# Reading a nanobody interface with a Clostridium DUF3783 protein

The target is a DUF3783 domain-containing protein from Clostridium: MTLNNDKLILIYGFNQEEIVNIGELVLSNKLVKFKVIDRHMGKMKIESIIQGLILPVAHGIVSNEKVVLFNNLDDEELEKTIKVFRNSVDRKTIFAVVTPTSIKWTFDDLLEHLVEERKWAERRKK

The starting binder is a nanobody: QVQLVESGGGLVQAGGSLRLSCAASGSISDVLLAGWYRQAPGKQRELVAAIVNEDYQLYADSVKGRFTLSRDNAKNTVYLQMNSLKPEDTAVYYCNVMIDGKYWGQGTQVTVSS

Predicted structure:
Amino acid sequence: MTLNNDKLILIYGFNQEEIVNIGELVLSNKLVKFKVIDRHMGKMKIESIIQGLILPVAHGIVSNEKVVLFNNLDDEELEKTIKVFRNSVDRKTIFAVVTPTSIKWTFDDLLEHLVEERKWAERRKK
Amino acid sequence: QVQLVESGGGLVQAGGSLRLSCAASGSISDVLLAGWYRQAPGKQRELVAAIVNEDYQLYADSVKGRFTLSRDNAKNTVYLQMNSLKPEDTAVYYCNVMIDGKYWGQGTQVTVSS
């Protein structure tokens, strides 16, 4: 089963200068295009964001986390993109792939899940 | 290759308005970024406003609430409506488009007198 055919990078939590820099990275490295998840899109499902739907749903949970999501990139594209982004963005940035399960979640639910995974992984580090 | 033609700059009194236009020689519906930068004498070029991808808009803090970015995909044109202009807005304004490359206009001078 394949995810949505649109190859897409989704980014959240970056400031204006960082978003422009990400644009330059995407252009100069010929990466897959990206879209910005706005702080008011938290109640949108990931699949709706990928499709470009903008719902007039007020409010989502705001967070200080920086997130990069990858949709439908092949292995080579994914490896290249992660390497480029890790050299250029805040090292606390969360990287994740959109899955057949998570594409149906709201961004708020996905973010909460990713933060909990990080907390659990950090506690295992001893 | 995309060519960009800017217009709408000029001299205006503080408190006045100007509308900058940037006409592109090709489609801008699939741009990664389209918008405006400015450069005052002796300063580095800075972002003023941009549309990222389809509809995400960025504004420098110094212009937020006063400047409005828009575009007309049918005319391949990006606009910057500049209201409540201040002398510190005096600069050369450059149109910038990122699509399959990074393209710049030649710049248009905006001068705001006190």

The site combines a helical stretch of the target, from Gln16 to Leu27, with a strand carrying Phe34 to Val36 and the loop residue Asp38. The binder's CDR1 lies against the helix and Phe34, CDR2 spans helix and strand, and CDR3 meets the target's Glu24 and Leu27. Residues are numbered sequentially along each chain, not by an antibody scheme.

Every structure and change in binding described here is a computational prediction, not an observation. Each trial modifies the best design so far, the incumbent, and is ranked against it.

## CDR2 and CDR3 along the helix

What does Leu58Asp/Gly101Tyr do, with one substitution in CDR2 and one in CDR3? The design ranks far lower than the start. Binder Leu58 rests against the target's Gln16 and Ile19, whereas aspartate keeps only Gln16. Position 101 just grazes target Leu27 either way, and contacts gained elsewhere do not compensate. Trading a hydrophobic contact for a charge is a plausible cause, though the two substitutions cannot be separated.

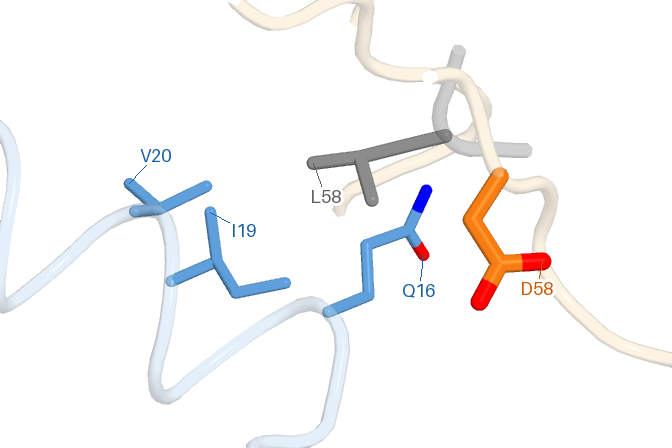
Leu58Asp is shown with the old side chain in gray, the new one in orange, and target Gln16, Ile19 and Val20 in blue. These views use one predicted model apiece and draw its polar contacts as dashes; the description keeps to bonds found in a majority of the models.

How does Met98Val, in CDR3, fare? It ranks lower. Methionine lies along the target's Glu24 and Leu27, but the shorter valine reaches only Leu27. Binder Leu32 also loses target Val26, while binder Tyr56 gains a hydrogen bond to target Asp38. Reach appears to matter at position 98.

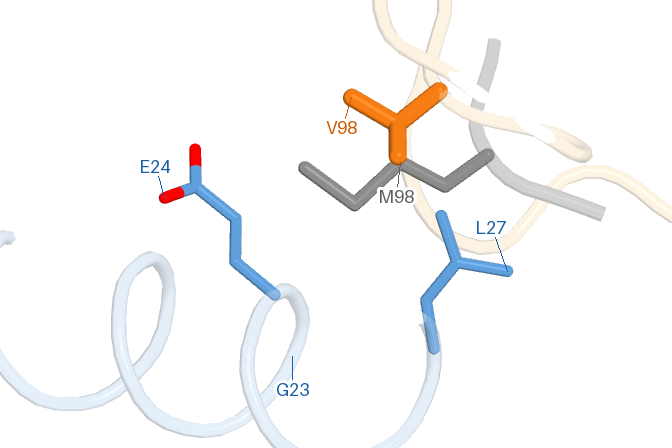
Met98Val is shown with target Gly23, Glu24 and Leu27.

What about Leu58Ile/Ile99Leu, which swaps isomers in CDR2 and CDR3? This pair ranks higher and becomes the incumbent. Binder Ile58 keeps target Gln16 but loses Ile19, position 99 only brushes target Leu27 before and after, and binder Met98 gains target Gly23. These contacts do not clearly explain the improvement, and neither substitution can take the credit alone.

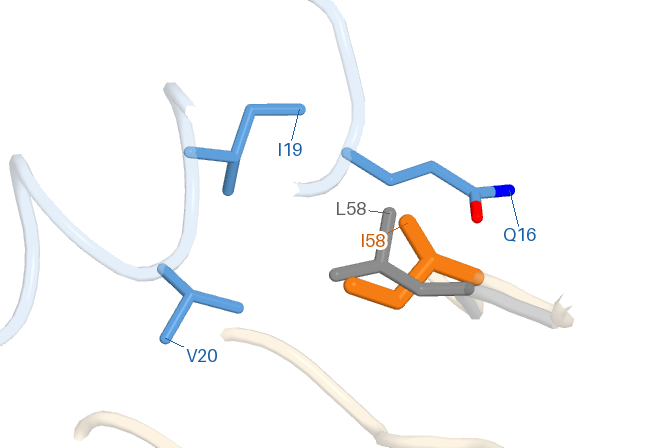
Leu58Ile is shown with target Gln16, Ile19 and Val20.

## CDR1 and CDR2 across helix and strand

Where does Leu33Thr, in CDR1, place the design? Far lower than the incumbent. Leucine makes only slight contact with target Val20 here, and threonine sits just as loosely by Val20 and Gly23. Binder Met98 loses its contact with Gly23. So small a shift hardly accounts for the drop, but a smaller, polar side chain may suit this nonpolar patch poorly.

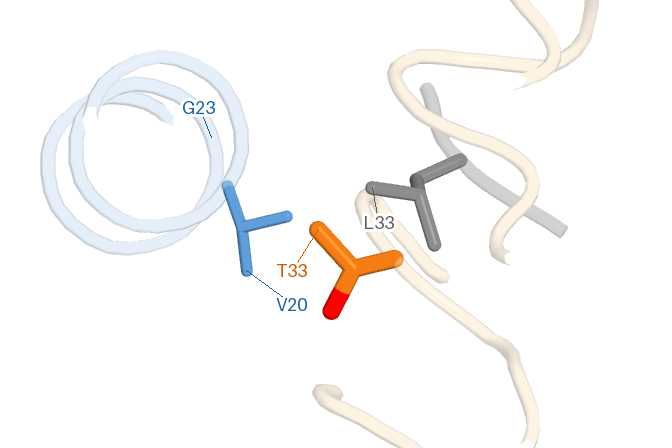
Leu33Thr is shown with target Val20 and Gly23.

What follows from Tyr56Asp in CDR2? The variant ranks far lower. Tyrosine lies against the target's Val36 and Asp38, while the aspartate variant cannot be placed reliably on the target, so it has no contacts to interpret. Losing the ring and bringing a negative charge near Asp38 are both possible reasons.

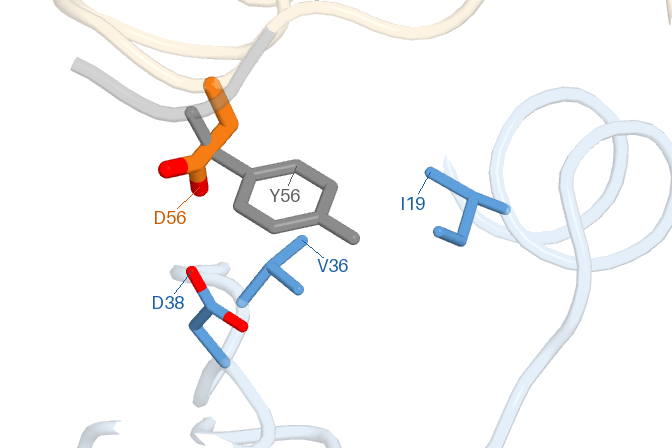
Tyr56Asp is shown with target Ile19, Val36 and Asp38.

How does Ile58Thr compare with the incumbent? It ranks lower. Both side chains meet target Gln16, which binder Leu47 now also touches, while binder Met98 loses target Gly23. Threonine retains isoleucine's branching but is smaller and more polar, which suggests that hydrophobic bulk is useful here.

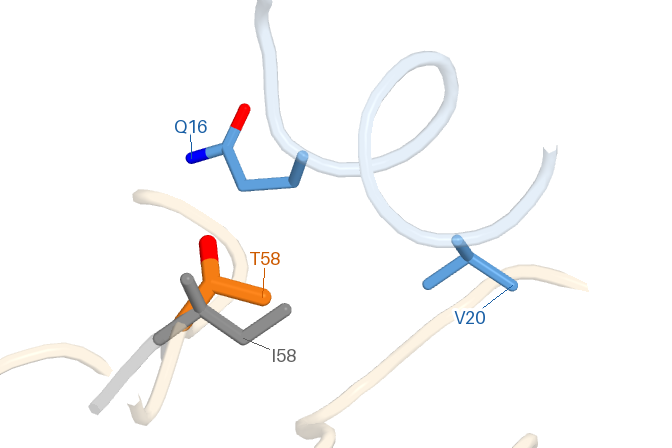
Ile58Thr is shown with target Gln16 and Val20.

And Tyr56Trp, one aromatic residue for another? The ranking is far lower. In place of tyrosine's fit against the target's Val36 and Asp38, there is again no dependable arrangement of the complex. An aromatic ring alone seems insufficient, perhaps because the larger indole does not fit or the hydroxyl is missed.

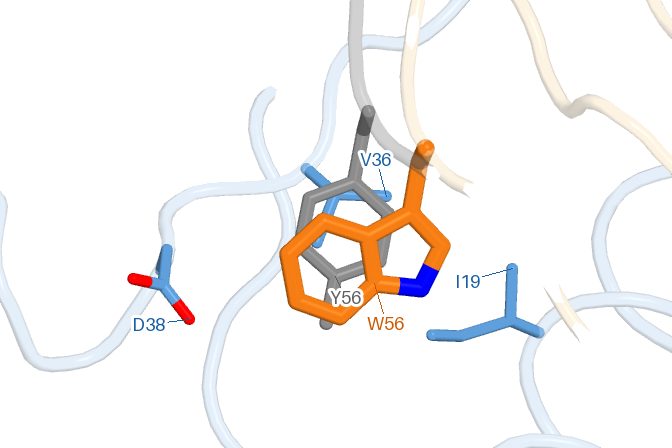
Tyr56Trp is shown with target Ile19, Val36 and Asp38.

What happens with Leu32Ile in CDR1? It ranks higher and is carried forward. Isoleucine preserves leucine's contacts with the target's Gly23, Val26 and Phe34, and adds Leu27. With size and hydrophobicity essentially unchanged, moving the branch probably gives a closer fit to the nonpolar surface where helix meets strand.

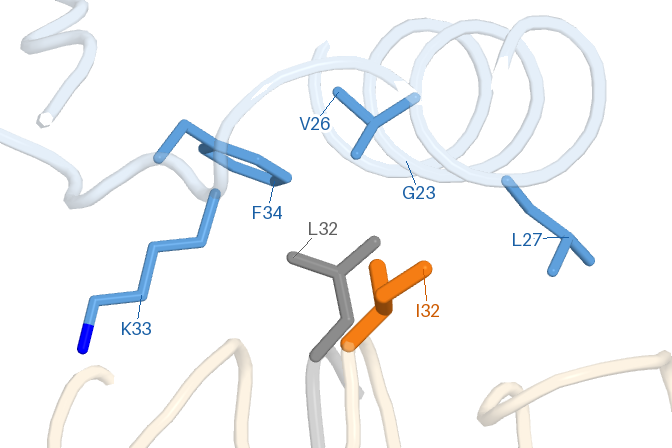
Leu32Ile is shown with target Gly23, Val26, Leu27, Lys33 and Phe34.

Where does Leu33Ile/Asp55Gln, spanning CDR1 and CDR2, land? About level with the incumbent, which stays. Position 33 exchanges firm contact with target Val20 for light touches on Ile19, Val20, Gly23 and Phe34. Binder Asp55 scarcely reaches target Ile54, whereas glutamine forms a hydrogen bond to the backbone of target Val36. Binder Val52 loses target Ile19. A new hydrogen bond therefore does not guarantee a higher rank.

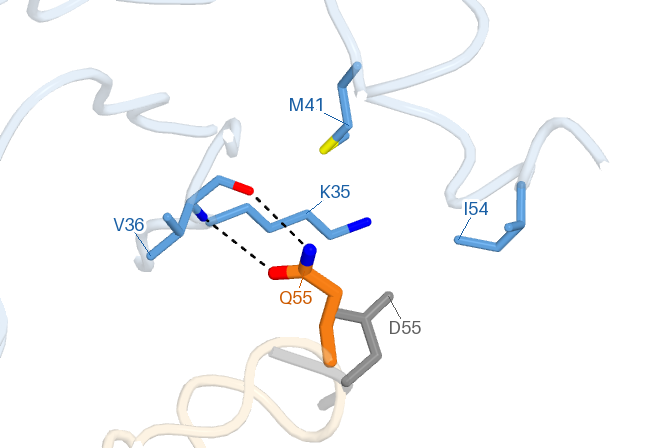
Asp55Gln is shown with target Lys35, Val36, Met41 and Ile54.

What comes of Val52Ile/Tyr56Arg, both in CDR2? Together they rank far lower. Position 52 holds on to the target's Ile19 and Phe34. Arginine keeps target Val36 and forms a salt bridge with Asp38, but lacks the Ile19 contact that tyrosine makes in this incumbent. The charge pair may be a poor exchange for the ring, although the extra bulk at 52 could also contribute.

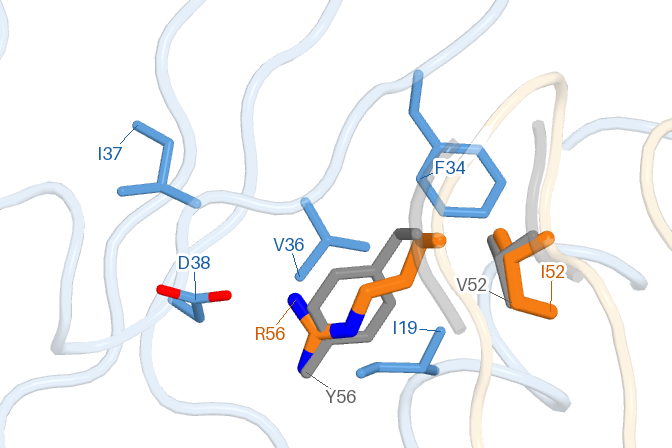
Val52Ile/Tyr56Arg is shown with target Ile19, Phe34, Val36, Ile37 and Asp38.

How does the design respond to Val52Gly? It ranks lower. Valine sits against the target's Ile19 and Phe34, while glycine makes no lasting contact. Binder Asn53 also loses its hydrogen bond to the Phe34 backbone, and a new salt bridge from binder Glu54 to target Lys35 does not make up the difference. Valine may both cover nonpolar surface and steady its loop.

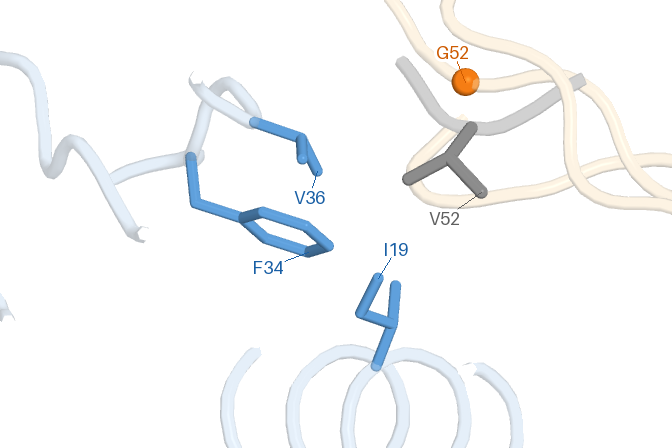
Val52Gly is shown with target Ile19, Phe34 and Val36.

## The helix face from Gln16 to Leu27

What does Met98Leu do in CDR3? It ranks about the same, so methionine remains. Leucine keeps the target's Glu24 and Leu27 and also meets Gly23. Set beside the valine result, this suggests that the position needs a hydrophobic side chain long enough to reach Glu24, with no special need for sulfur.

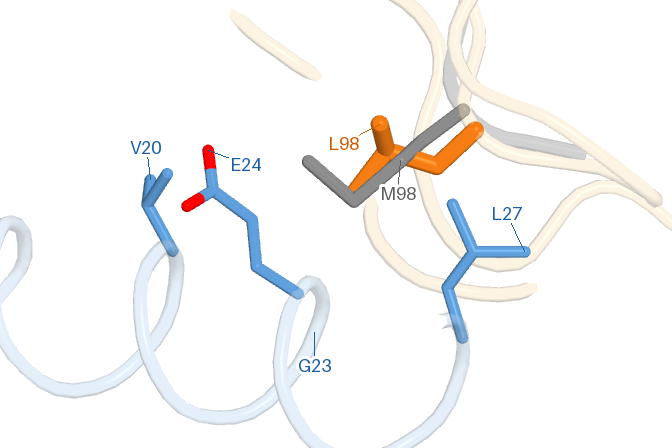
Met98Leu is shown with target Val20, Gly23, Glu24 and Leu27.

What of Leu33Ile on its own? The design ranks higher and takes over as incumbent. As before, close contact with target Val20 gives way to glancing ones with Ile19, Val20, Gly23 and Phe34. Binder Val52 trades target Ile19 for Val36, and binder Asn53 gains target Lys35, so the benefit may come from how CDR2 settles on the strand. Since Leu33Ile/Asp55Gln only ties with the same parent design, Asp55Gln appears to cancel this gain.

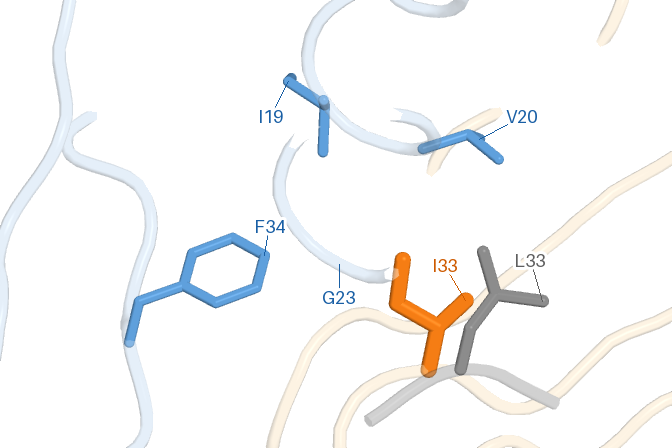
Leu33Ile is shown with target Ile19, Val20, Gly23 and Phe34.

How does Gly101Leu, which adds a side chain in CDR3, turn out? The rank is essentially unchanged, and glycine stays. Leucine, like glycine, merely skims target Leu27, although binder Tyr56 picks up target Ile19. The added hydrophobic bulk presumably finds little surface to cover.

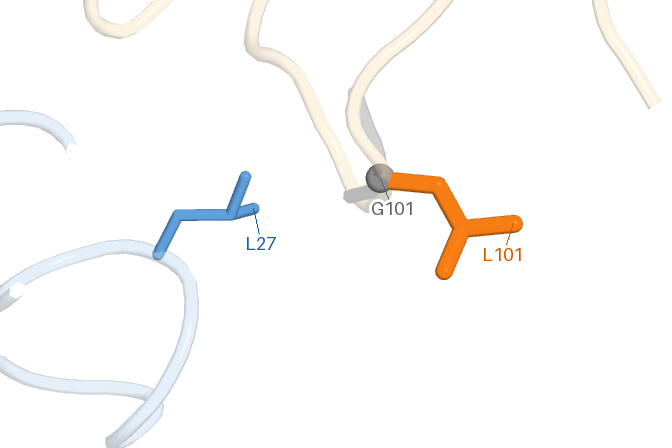
Gly101Leu is shown with target Leu27.

What if Ile58Leu restores the starting residue in CDR2? The two designs rank about equally, and isoleucine is retained. In this background both isomers lie against the target's Gln16 and Ile19. That hints that Ile99Leu contributes to the earlier paired gain, but CDR1 has since changed, so the inference is uncertain.

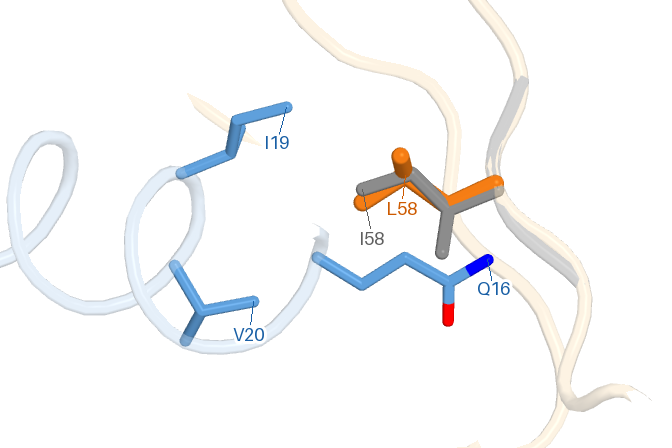
Ile58Leu is shown with target Gln16, Ile19 and Val20.

And where does Ile58Ala stand? It ranks far lower. Alanine still meets target Gln16 but falls short of Ile19, and new contacts from binder Ile33 to target Val20 and binder Tyr56 to target Ile19 do not offset this. Along with the threonine and aspartate variants, it points to a need for a large aliphatic side chain.

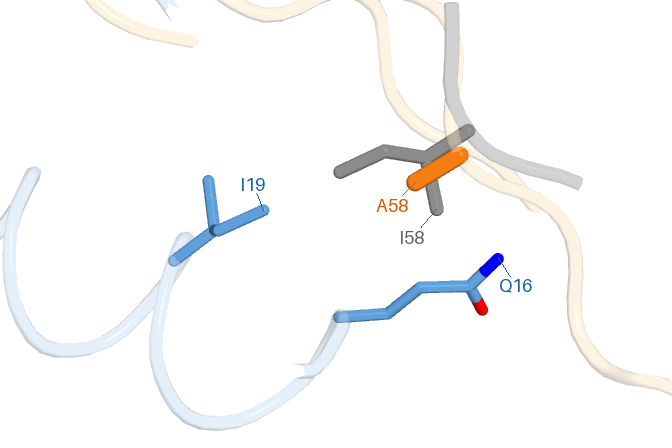
Ile58Ala is shown with target Gln16 and Ile19.

## The whole interface

The best design carries Leu32Ile/Leu33Ile/Leu58Ile/Ile99Leu, ranks far higher than the start, and has a confidently predicted interface.

Its sequence is: QVQLVESGGGLVQAGGSLRLSCAASGSISDVIIAGWYRQAPGKQRELVAAIVNEDYQIYADSVKGRFTLSRDNAKNTVYLQMNSLKPEDTAVYYCNVMLDGKYWGQGTQVTVSS

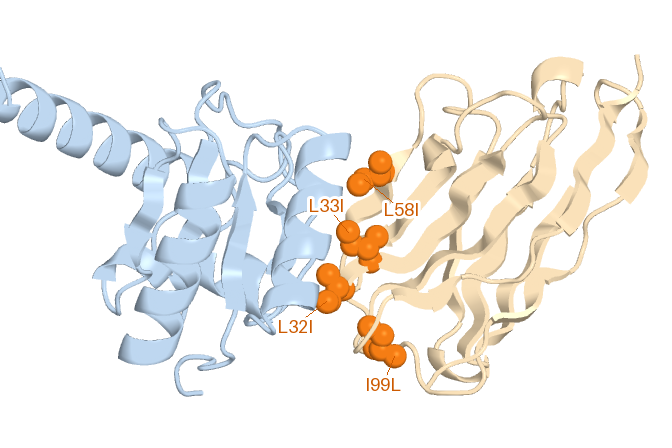
The final complex is shown with the target in pale blue, the binder in pale orange, and side chains that differ from the start as orange spheres.

So what does this target want? Along its helix, the predictions favor well-fitted aliphatic side chains on the binder: isoleucine at 32 and 33, isoleucine or leucine at 58, and methionine or leucine at 98. Toward the strand they favor binder Val52 and especially Tyr56, since every design that replaces this tyrosine ranks far lower.

Polar contacts frame that surface. Binder Asn53 forms a hydrogen bond to the backbone of target Phe34, the backbone of binder Tyr59 bonds to target Gln16, and binder Lys102 pairs with target Glu24, though no trial changes these residues.

The predictions argue against small or polar side chains at binder positions 33 and 58, against stripping the side chain from 52, and against shortening 98 to valine. They show no reward for bulk at 101, and they favor preserving the nonpolar fit over giving it up for a new salt bridge.